A lone methionine sits among the leucines and charged side chains of a helix-and-strand patch on our target, an antibiotic biosynthesis monooxygenase from Enterobacterales. The binder is a nanobody, with three binding loops, CDR1 to CDR3.

Target sequence: MSEIKVVALIKAMPEHRAAVDKAVRAMVAPSRSEPGCIQYDLHEEQGHPGAFVFIERWTSEQALKEHMAMSYHDAFLAELEGKLVSLEVKKLTQL

Starting nanobody: QVQLQESGGGLVQPGGSLRLSCAASGRIHSTYAYSWFRQAPGKEREFVATASGILGRKFYADSVQGRFTVSRDNAKNTVYLQMNSLKPEDTAVYYCAIGLGYFGEVLAAYWGQGTQVTVSS

Co-folded model of the target and the binder:
């Protein structure tokens, strides 16, 4: 069984940077408490305020689906609505 | 919990048109993308089109560019795929999916059950 590895890249609109910063930080503790979460680490790209990166590992596809179904994930997406320049979510295969 | 229902499939002659619909039965955040995929018999499921929730961006597979148009009606929680100039190679089960991502990747997707499109003389 292979872990699911994810990189999420979130770029805030400049005028919404503080709100997005708060929202992405709020995701860390509850995500890490999920039984299927192996890694959930928040970063900001060096030299690029408001460009956030999550590096994530999950035990299974089902674990990732459960994470995305959580009420706090729902609230997170609602908080981000209309505040982003871009959102990219990539599932990765290790070579 | 979101449930997706596709409709609008059918039999059509080459060169014809169909419009597929995908209705969602739950709240969909604007950051989610609606995507269309298709699977022909004996082949892997392939990406067709995406209507992103961010900046209104739309993306298409090369094989359908210029012939298919994706659109969304947020008030009705519905996405559409207008398929023009249909070819026999477009014959497949078409699936609606909702999730995060673009360029044909839909993470943690909700998937519909599919609607058959058959392009034949």
């Amino acid at each position: 069984m292979s872990e699911i590895k994810v990189v999420a890249l979130i770029k805030a609109m400049p005028e919404h940077r503080a709100a997005v910063d708060k929202a992405v930080r709020a995701m860390v503790a509850p995500s890490r408490s999920e039984p299927g979460c192996i890694q959930y680490d928040l970063h900001e790209e060096q030299g690029h305020p408001g460009a956030f990166v999550f590096i994530e590992r999950w035990t299974s596809e089902q674990a990732l689906k459960e994470h995305m179904a959580m009420s706090y994930h729902d609230a997170f997406l609602a908080e981000l609505e209309g505040k982003l320049v871009s959102l990219e979510v990539k599932k990765l295969t290790q070579l | 919990q979101v449930q997706l229902q596709e409709s609008g499939g059918g039999l059509v002659q080459p060169g014809g048109s169909l419009r597929l619909s995908c209705a969602a039965s739950g709240r969909i955040h604007s950051t989610y993308a609606y995507s269309w995929f298709r699977q022909a018999p004996g082949k892997e499921r392939e990406f067709v089109a995406t209507a992103s929730g961010i900046l209104g961006r739309k993306f298409y597979a090369d094989s359908v560019q210029g012939r298919f148009t994706v659109s969304r009606d947020n008030a009705k929680n519905t996405v559409y795929l207008q398929m023009n100039s249909l070819k026999p190679e477009d014959t497949a089960v078409y699936y609606c999916a909702i999730g995060l991502g673009y360029f044909g990747e839909v993470l943690a997707a909700y998937w519909g059950q599919g609607t058959q499109v058959t392009v034949s003389s």

Numbering is sequential along each chain and follows no antibody scheme. Every substitution is in the binder, and each variant is built on and compared with the reference, the best design so far. All structures and outcomes here are computed, so experiments might tell a different story.

## Positions 27 and 102

What happens when p.Arg27Ile/p.Tyr102Phe removes a charge from CDR1 and a hydroxyl from CDR3? Predicted affinity falls. Neither the starting nanobody nor this variant can be placed reliably on the target, so contacts offer no explanation.

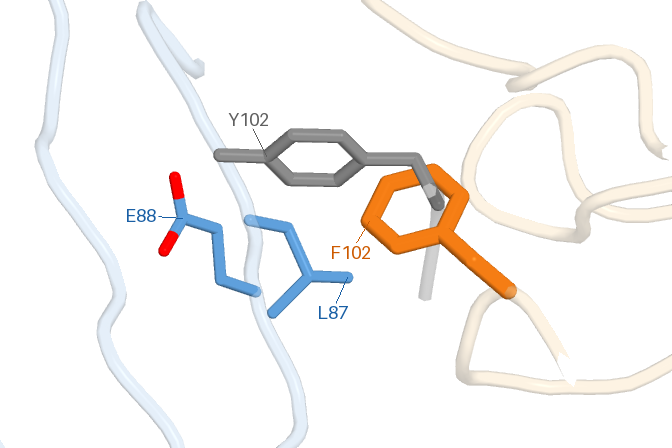
Here p.Tyr102Phe is shown with target Leu87 and Glu88, the old side chain gray, the new one orange and the target residues blue. Dashes in these pictures mark polar contacts in a single prediction; the text counts only contacts that most of the models share.

## Positions 32 and 105

Suppose p.Tyr32Arg/p.Glu105Val adds a positive charge to CDR1 and removes a negative one from CDR3: what follows? Predicted affinity falls, and the start remains the reference. With both binding modes uncertain, we cannot tie the loss to any contact.

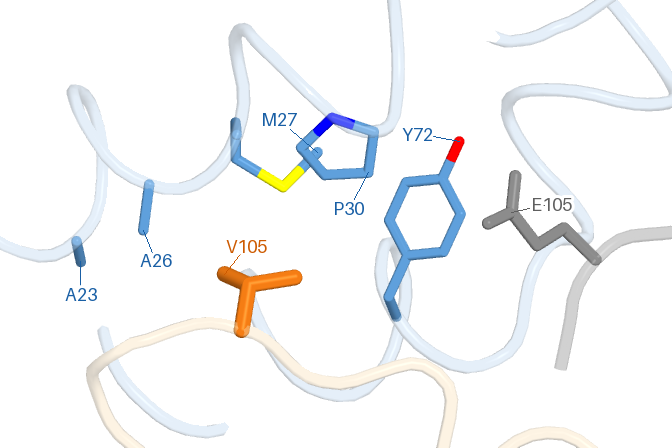
With the old binder laid onto the new pose, p.Glu105Val appears alongside target Met27, Pro30 and Tyr72.

## Neighbors in CDR1

How does the binder fare with p.His29Tyr/p.Ser30Thr? Predicted affinity rises sharply, and this becomes the reference.

A well-defined pose now emerges. Binder Tyr29 lies against Asp74, Leu77 and Ala78 on a target helix, hydrogen-bonding to both the side chain and backbone of Asp74. Binder Thr30 rests on target Glu81 and bonds to it through backbone and hydroxyl. Together they plausibly anchor CDR1, though we cannot divide the credit.

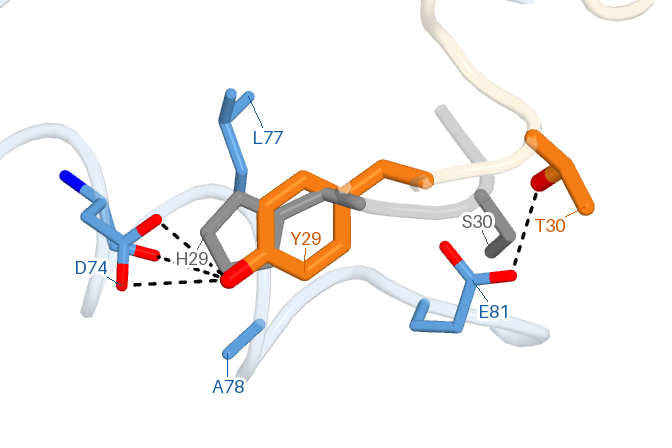
The pair p.His29Tyr/p.Ser30Thr is drawn with target Asp74, Leu77, Ala78 and Glu81.

## Positions 54 and 104

What comes of p.Ile54Leu/p.Gly104Asp, which moves a side-chain branch in CDR2 and puts an acid in CDR3? Predicted affinity rises, and both substitutions carry forward.

Leu54 touches target Leu84 and Ser86, just as isoleucine does. At this stage neither glycine nor aspartate at 104 holds a lasting contact, so the gain goes unexplained.

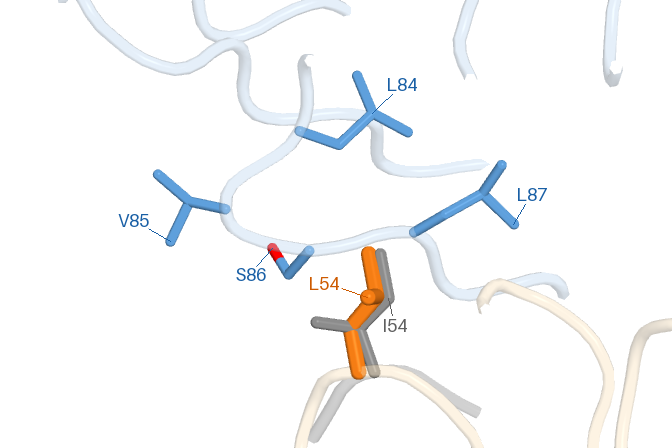
Target Leu84, Val85, Ser86 and Leu87 accompany p.Ile54Leu.

## Positions 29 and 100

Which way does p.Tyr29Leu/p.Leu100Arg move the prediction? Predicted affinity falls steeply, and the pose becomes uncertain.

Leucine cannot supply tyrosine's side-chain hydrogen bonds to target Asp74. In the reference, CDR3's Leu100 nestles against target Leu77 and Val89, a nonpolar surface that probably suits charged arginine poorly. Either change could be responsible.

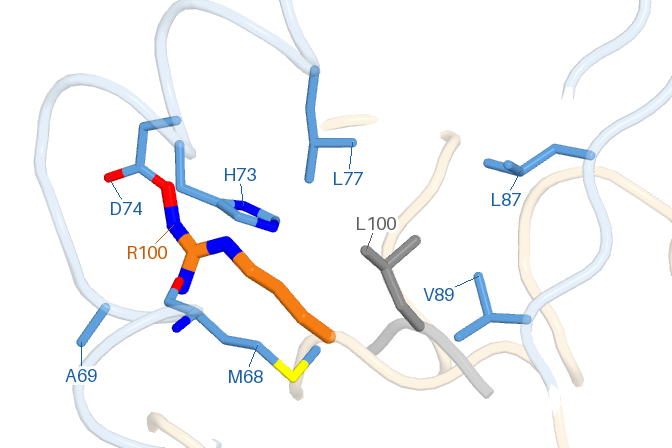
This view shows p.Leu100Arg with target residues including Met68, Leu77, Leu87 and Val89.

## Positions 57 and 100

And what of p.Arg57Ala/p.Leu100Asp? The fall in predicted affinity is large, and no dependable pose remains.

Alanine cannot form the salt bridge that binder Arg57 makes with target Glu88. Aspartate brings a charge to the position facing target Leu77 and Val89, where shedding its water would likely be costly. The two effects cannot be separated.

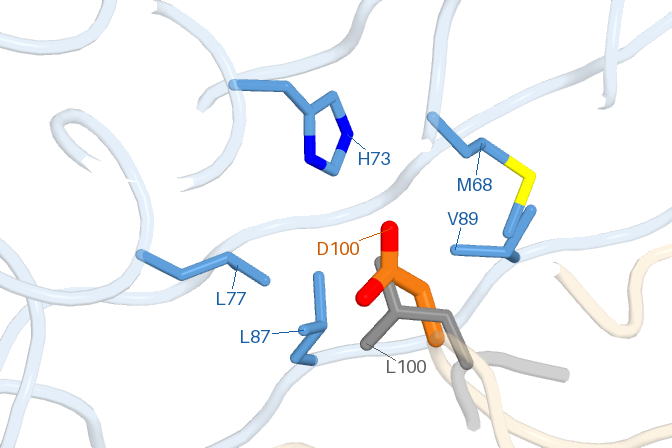
Target Met68, His73, Leu77, Leu87 and Val89 are drawn with p.Leu100Asp.

## Two phenylalanines

What do the two rings of p.Thr31Phe/p.Leu107Phe bring? Predicted affinity rises, giving us a new reference.

In CDR1, Thr31 reaches only target Leu87, whereas Phe31 also meets Leu77, Leu80, Glu81 and Leu84. In CDR3, Phe107 keeps leucine's contacts with target Leu64, Met68 and Val89 and adds Lys90 and Lys91. Each ring spans helix and strand, so fuller nonpolar packing is a reasonable explanation.

Elsewhere, target Asp74 loses its bonds to binder Arg27 and Tyr29. That tyrosine now bonds to the backbone of target Ala78 and touches Glu81, while binder Leu100 gains target Leu87.

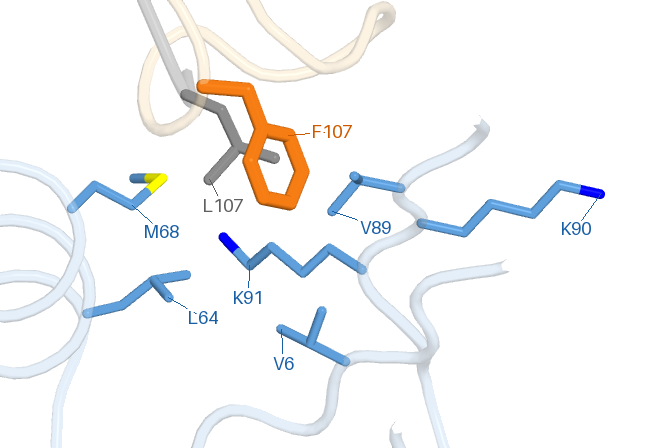
Here p.Leu107Phe appears with target Val6, Leu64, Met68, Val89, Lys90 and Lys91.

## The CDR1 tyrosines

How does p.Tyr29Lys/p.Tyr32His compare? Its predicted affinity falls.

Lys29 still touches target Ala78 and Glu81 but gives up Leu77 and the backbone hydrogen bond. His32 loses tyrosine's faint contact with Leu77. Binder Phe31 also parts from target Glu81, and binder Leu100 from target Leu87, suggesting a generally looser fit.

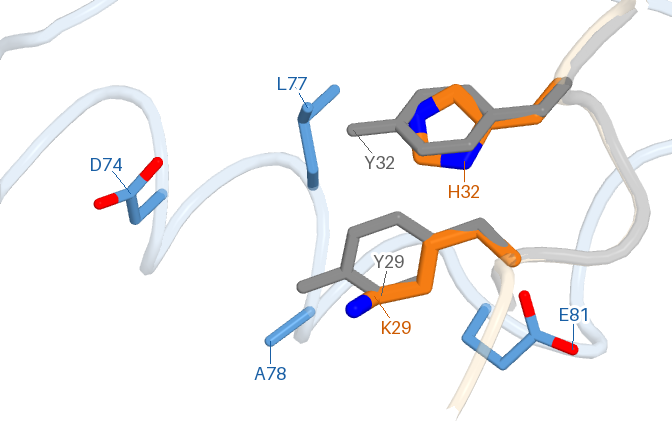
The pair p.Tyr29Lys/p.Tyr32His is shown with target Asp74, Leu77, Ala78 and Glu81.

## Positions 54 and 101

What is the effect of enlarging two residues with p.Leu54Phe/p.Gly101Glu? Predicted affinity falls a long way.

Phe54 adds target Leu87 to leucine's current partners, Leu84, Val85 and Ser86, while Glu101, like glycine, only grazes target Val89. But binder Leu55 loses target Ser86 and Glu88, and binder Phe31 loses target Leu84. Added bulk may be displacing neighbors, so always look beyond the substituted residue.

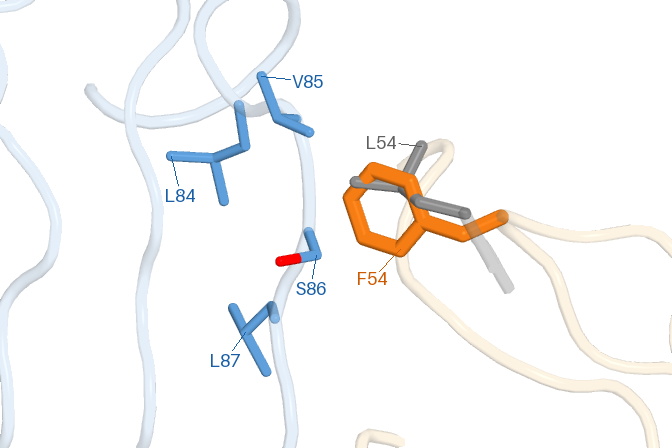
This close-up shows p.Leu54Phe with target Leu84 through Leu87.

## Positions 55 and 107

What would you expect from an isomer and an extra hydroxyl, p.Leu55Ile/p.Phe107Tyr? Predicted affinity falls sharply.

Ile55 keeps target Glu88 but loses Ser86, and Tyr107 loses target Lys90. CDR1 also gives up the Tyr29 hydrogen bond and Phe31's contact with target Glu81. Perhaps the earlier branch fits the strand poorly, or the hydroxyl is unwelcome in a largely nonpolar spot.

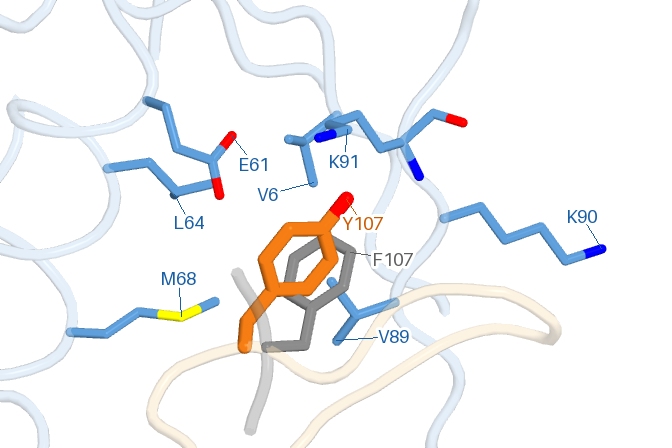
Target residues including Glu61, Leu64, Met68, Val89 and Lys90 accompany p.Phe107Tyr.

## Positions 30 and 55

Where does p.Thr30Tyr/p.Leu55Asn take us? To a fall in predicted affinity.

Tyr30 keeps the backbone bond to target Glu81, trades threonine's side-chain bond for one to the backbone of target Leu84, and reaches Gly82. Polar Asn55 lets go of target Ser86 and Glu88, while binder Leu54 loses target Leu84 and Val85. Poorer CDR2 packing may outweigh whatever tyrosine adds.

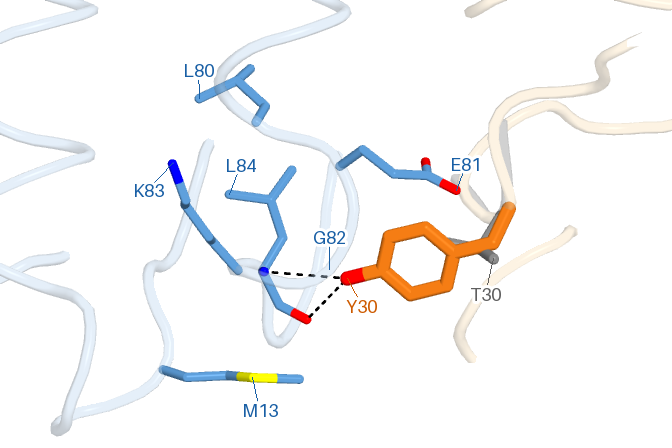
Here p.Thr30Tyr is drawn with target residues including Glu81, Gly82 and Leu84.

## Two leucines

What if p.Tyr29Leu/p.Phe107Leu exchanges two rings for leucines? Predicted affinity falls steeply.

Leu29 retains target Leu77 and Glu81 but loses Ala78, hydrogen bond included. Leu107 holds only target Met68 and Val89, leaving Leu64, Lys90 and Lys91. Leucine is hydrophobic too, but apparently lacks the reach needed at one or both positions.

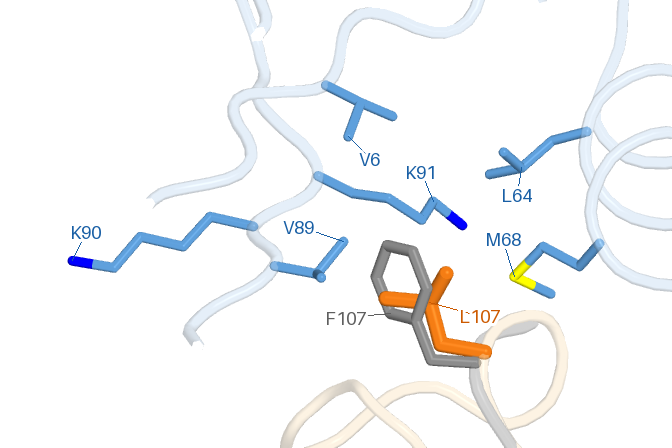
This view shows p.Phe107Leu with target Val6, Leu64, Met68 and Val89 through Lys91.

## Neighbors in CDR3

How do the small polar residues of p.Gly101Asn/p.Tyr102Ser perform? Predicted affinity falls.

Where glycine merely brushes target Val89, Asn101 rests against it and bonds to its backbone. However, Ser102 loses tyrosine's light touch on target Glu88, and binder Phe107 loses target Lys90. A new hydrogen bond replaces bonds to water, so it may repay too little.

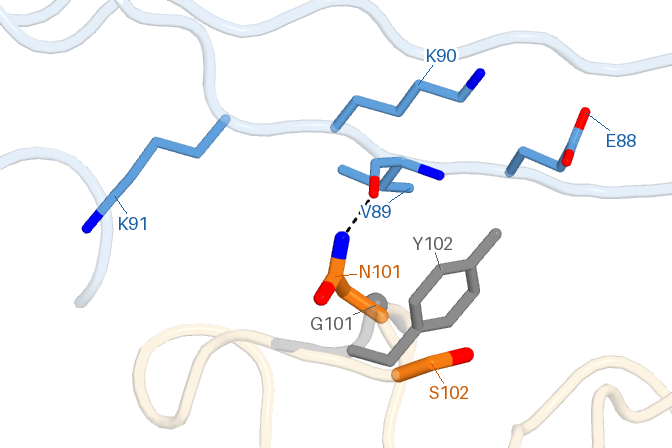
The pair p.Gly101Asn/p.Tyr102Ser appears with target Glu88 through Lys91.

## Positions 104 and 107

What follows from the more flexible side chains of p.Asp104Glu/p.Phe107Met? A fall in predicted affinity.

In the current reference, Asp104 forms a salt bridge with target Lys91, despite the like charge of nearby Glu61. The longer Glu104 holds no stable contact, and Met107 loses target Lys90. Binder Val106 also leaves target Glu61, Leu64 and Lys65. CDR3 seems to loosen, and a restored bridge from binder Arg27 to target Asp74 does not compensate.

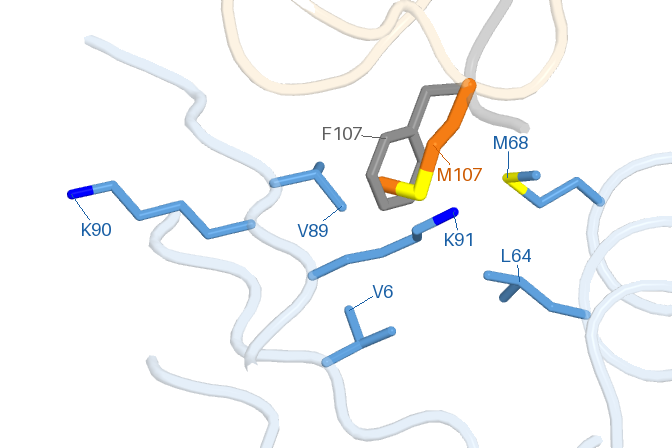
Target Val6, Leu64, Met68 and Val89 through Lys91 are shown with p.Phe107Met.

## Positions 29 and 55

What happens if CDR1 loses a tyrosine and CDR2 gains one, through p.Tyr29Met/p.Leu55Tyr? Predicted affinity falls greatly.

Met29 touches the same three helix residues as tyrosine but lacks the bond to target Ala78. Tyr55 gains a hydrogen bond to target Ser86 while losing Glu88, and binder Leu54 slips off target Val85. The cost could lie in either loop.

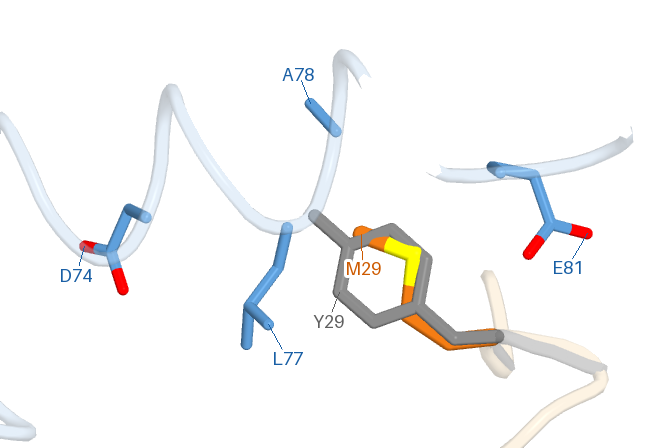
Here p.Tyr29Met appears with target Asp74, Leu77, Ala78 and Glu81.

## Positions 57 and 107

How does relocating a positive charge with p.Arg57Tyr/p.Phe107Arg turn out? There is a large fall in predicted affinity.

Tyr57 only skims target Glu88, so the salt bridge is gone. Arg107 keeps target Met68 and Val89 but loses Leu64, Lys90 and Lys91. A nonpolar patch bordered by lysines is probably a poor home for a cation.

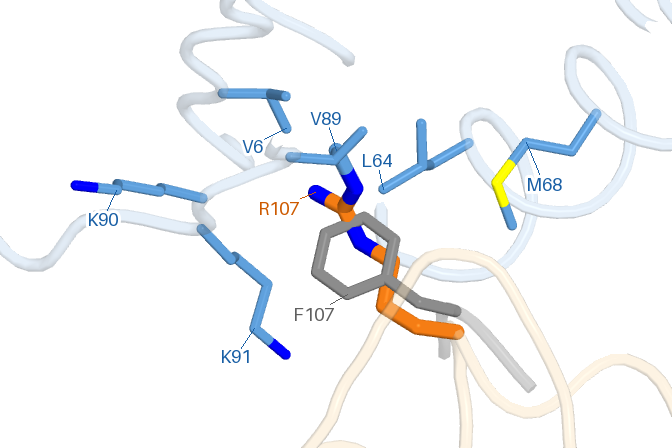
This close-up shows p.Phe107Arg with target Val6, Leu64, Met68 and Val89 through Lys91.

## Positions 30 and 57

What does p.Thr30Ile/p.Arg57Ser do? Predicted affinity falls.

Ile30 preserves the backbone bond to target Glu81 but has no hydroxyl for the second bond, and short Ser57 no longer reaches target Glu88. Binder Tyr29 also loses its hydrogen bond, and Phe31 its contact with target Glu81. The missing polar links plausibly contribute.

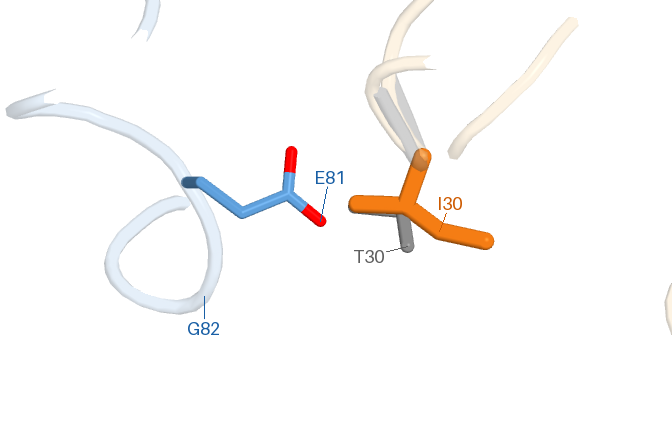
Target Glu81 and Gly82 are drawn with p.Thr30Ile.

## What the target wants

The best design overall carries p.His29Tyr/p.Ser30Thr/p.Thr31Phe/p.Ile54Leu/p.Gly104Asp/p.Leu107Phe, with a confidently modelled interface and predicted affinity far above the start.

Final sequence: QVQLQESGGGLVQPGGSLRLSCAASGRIYTFYAYSWFRQAPGKEREFVATASGLLGRKFYADSVQGRFTVSRDNAKNTVYLQMNSLKPEDTAVYYCAIGLGYFDEVFAAYWGQGTQVTVSS

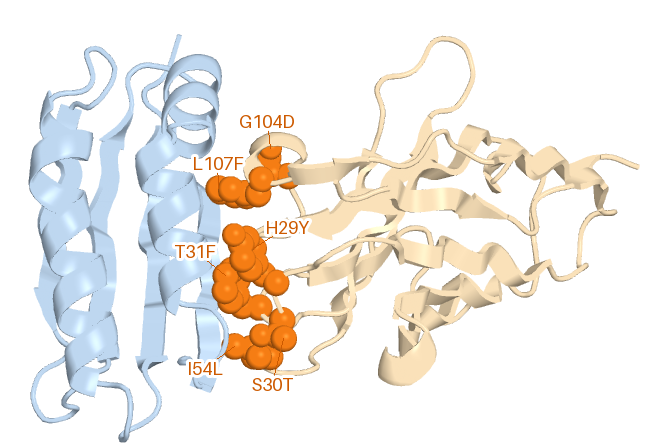
The whole final complex shows the target in pale blue and the binder in pale orange, with side chains that differ from the start as orange spheres.

The predictions favor nonpolar packing across the target's helices and strand, edged by polar links. In CDR1, that means Tyr29 on target Leu77 and Ala78, Thr30 bonded to target Glu81, and Phe31 among the target's leucines. In CDR2, it means leucines at 54 and 55 along the strand and Arg57 paired with target Glu88. In CDR3, they favor hydrophobic Leu100 and Val106, a short acid at 104 beside target Lys91, and a plain phenyl ring at 107 against target Leu64, Met68 and Val89.

They disfavor charge at 100 or 107, replacing the side chains at 29, 55 or 107, removing Arg57, and enlarging 54 and 101 together. Because the substitutions all come in pairs, each single-position preference remains an inference.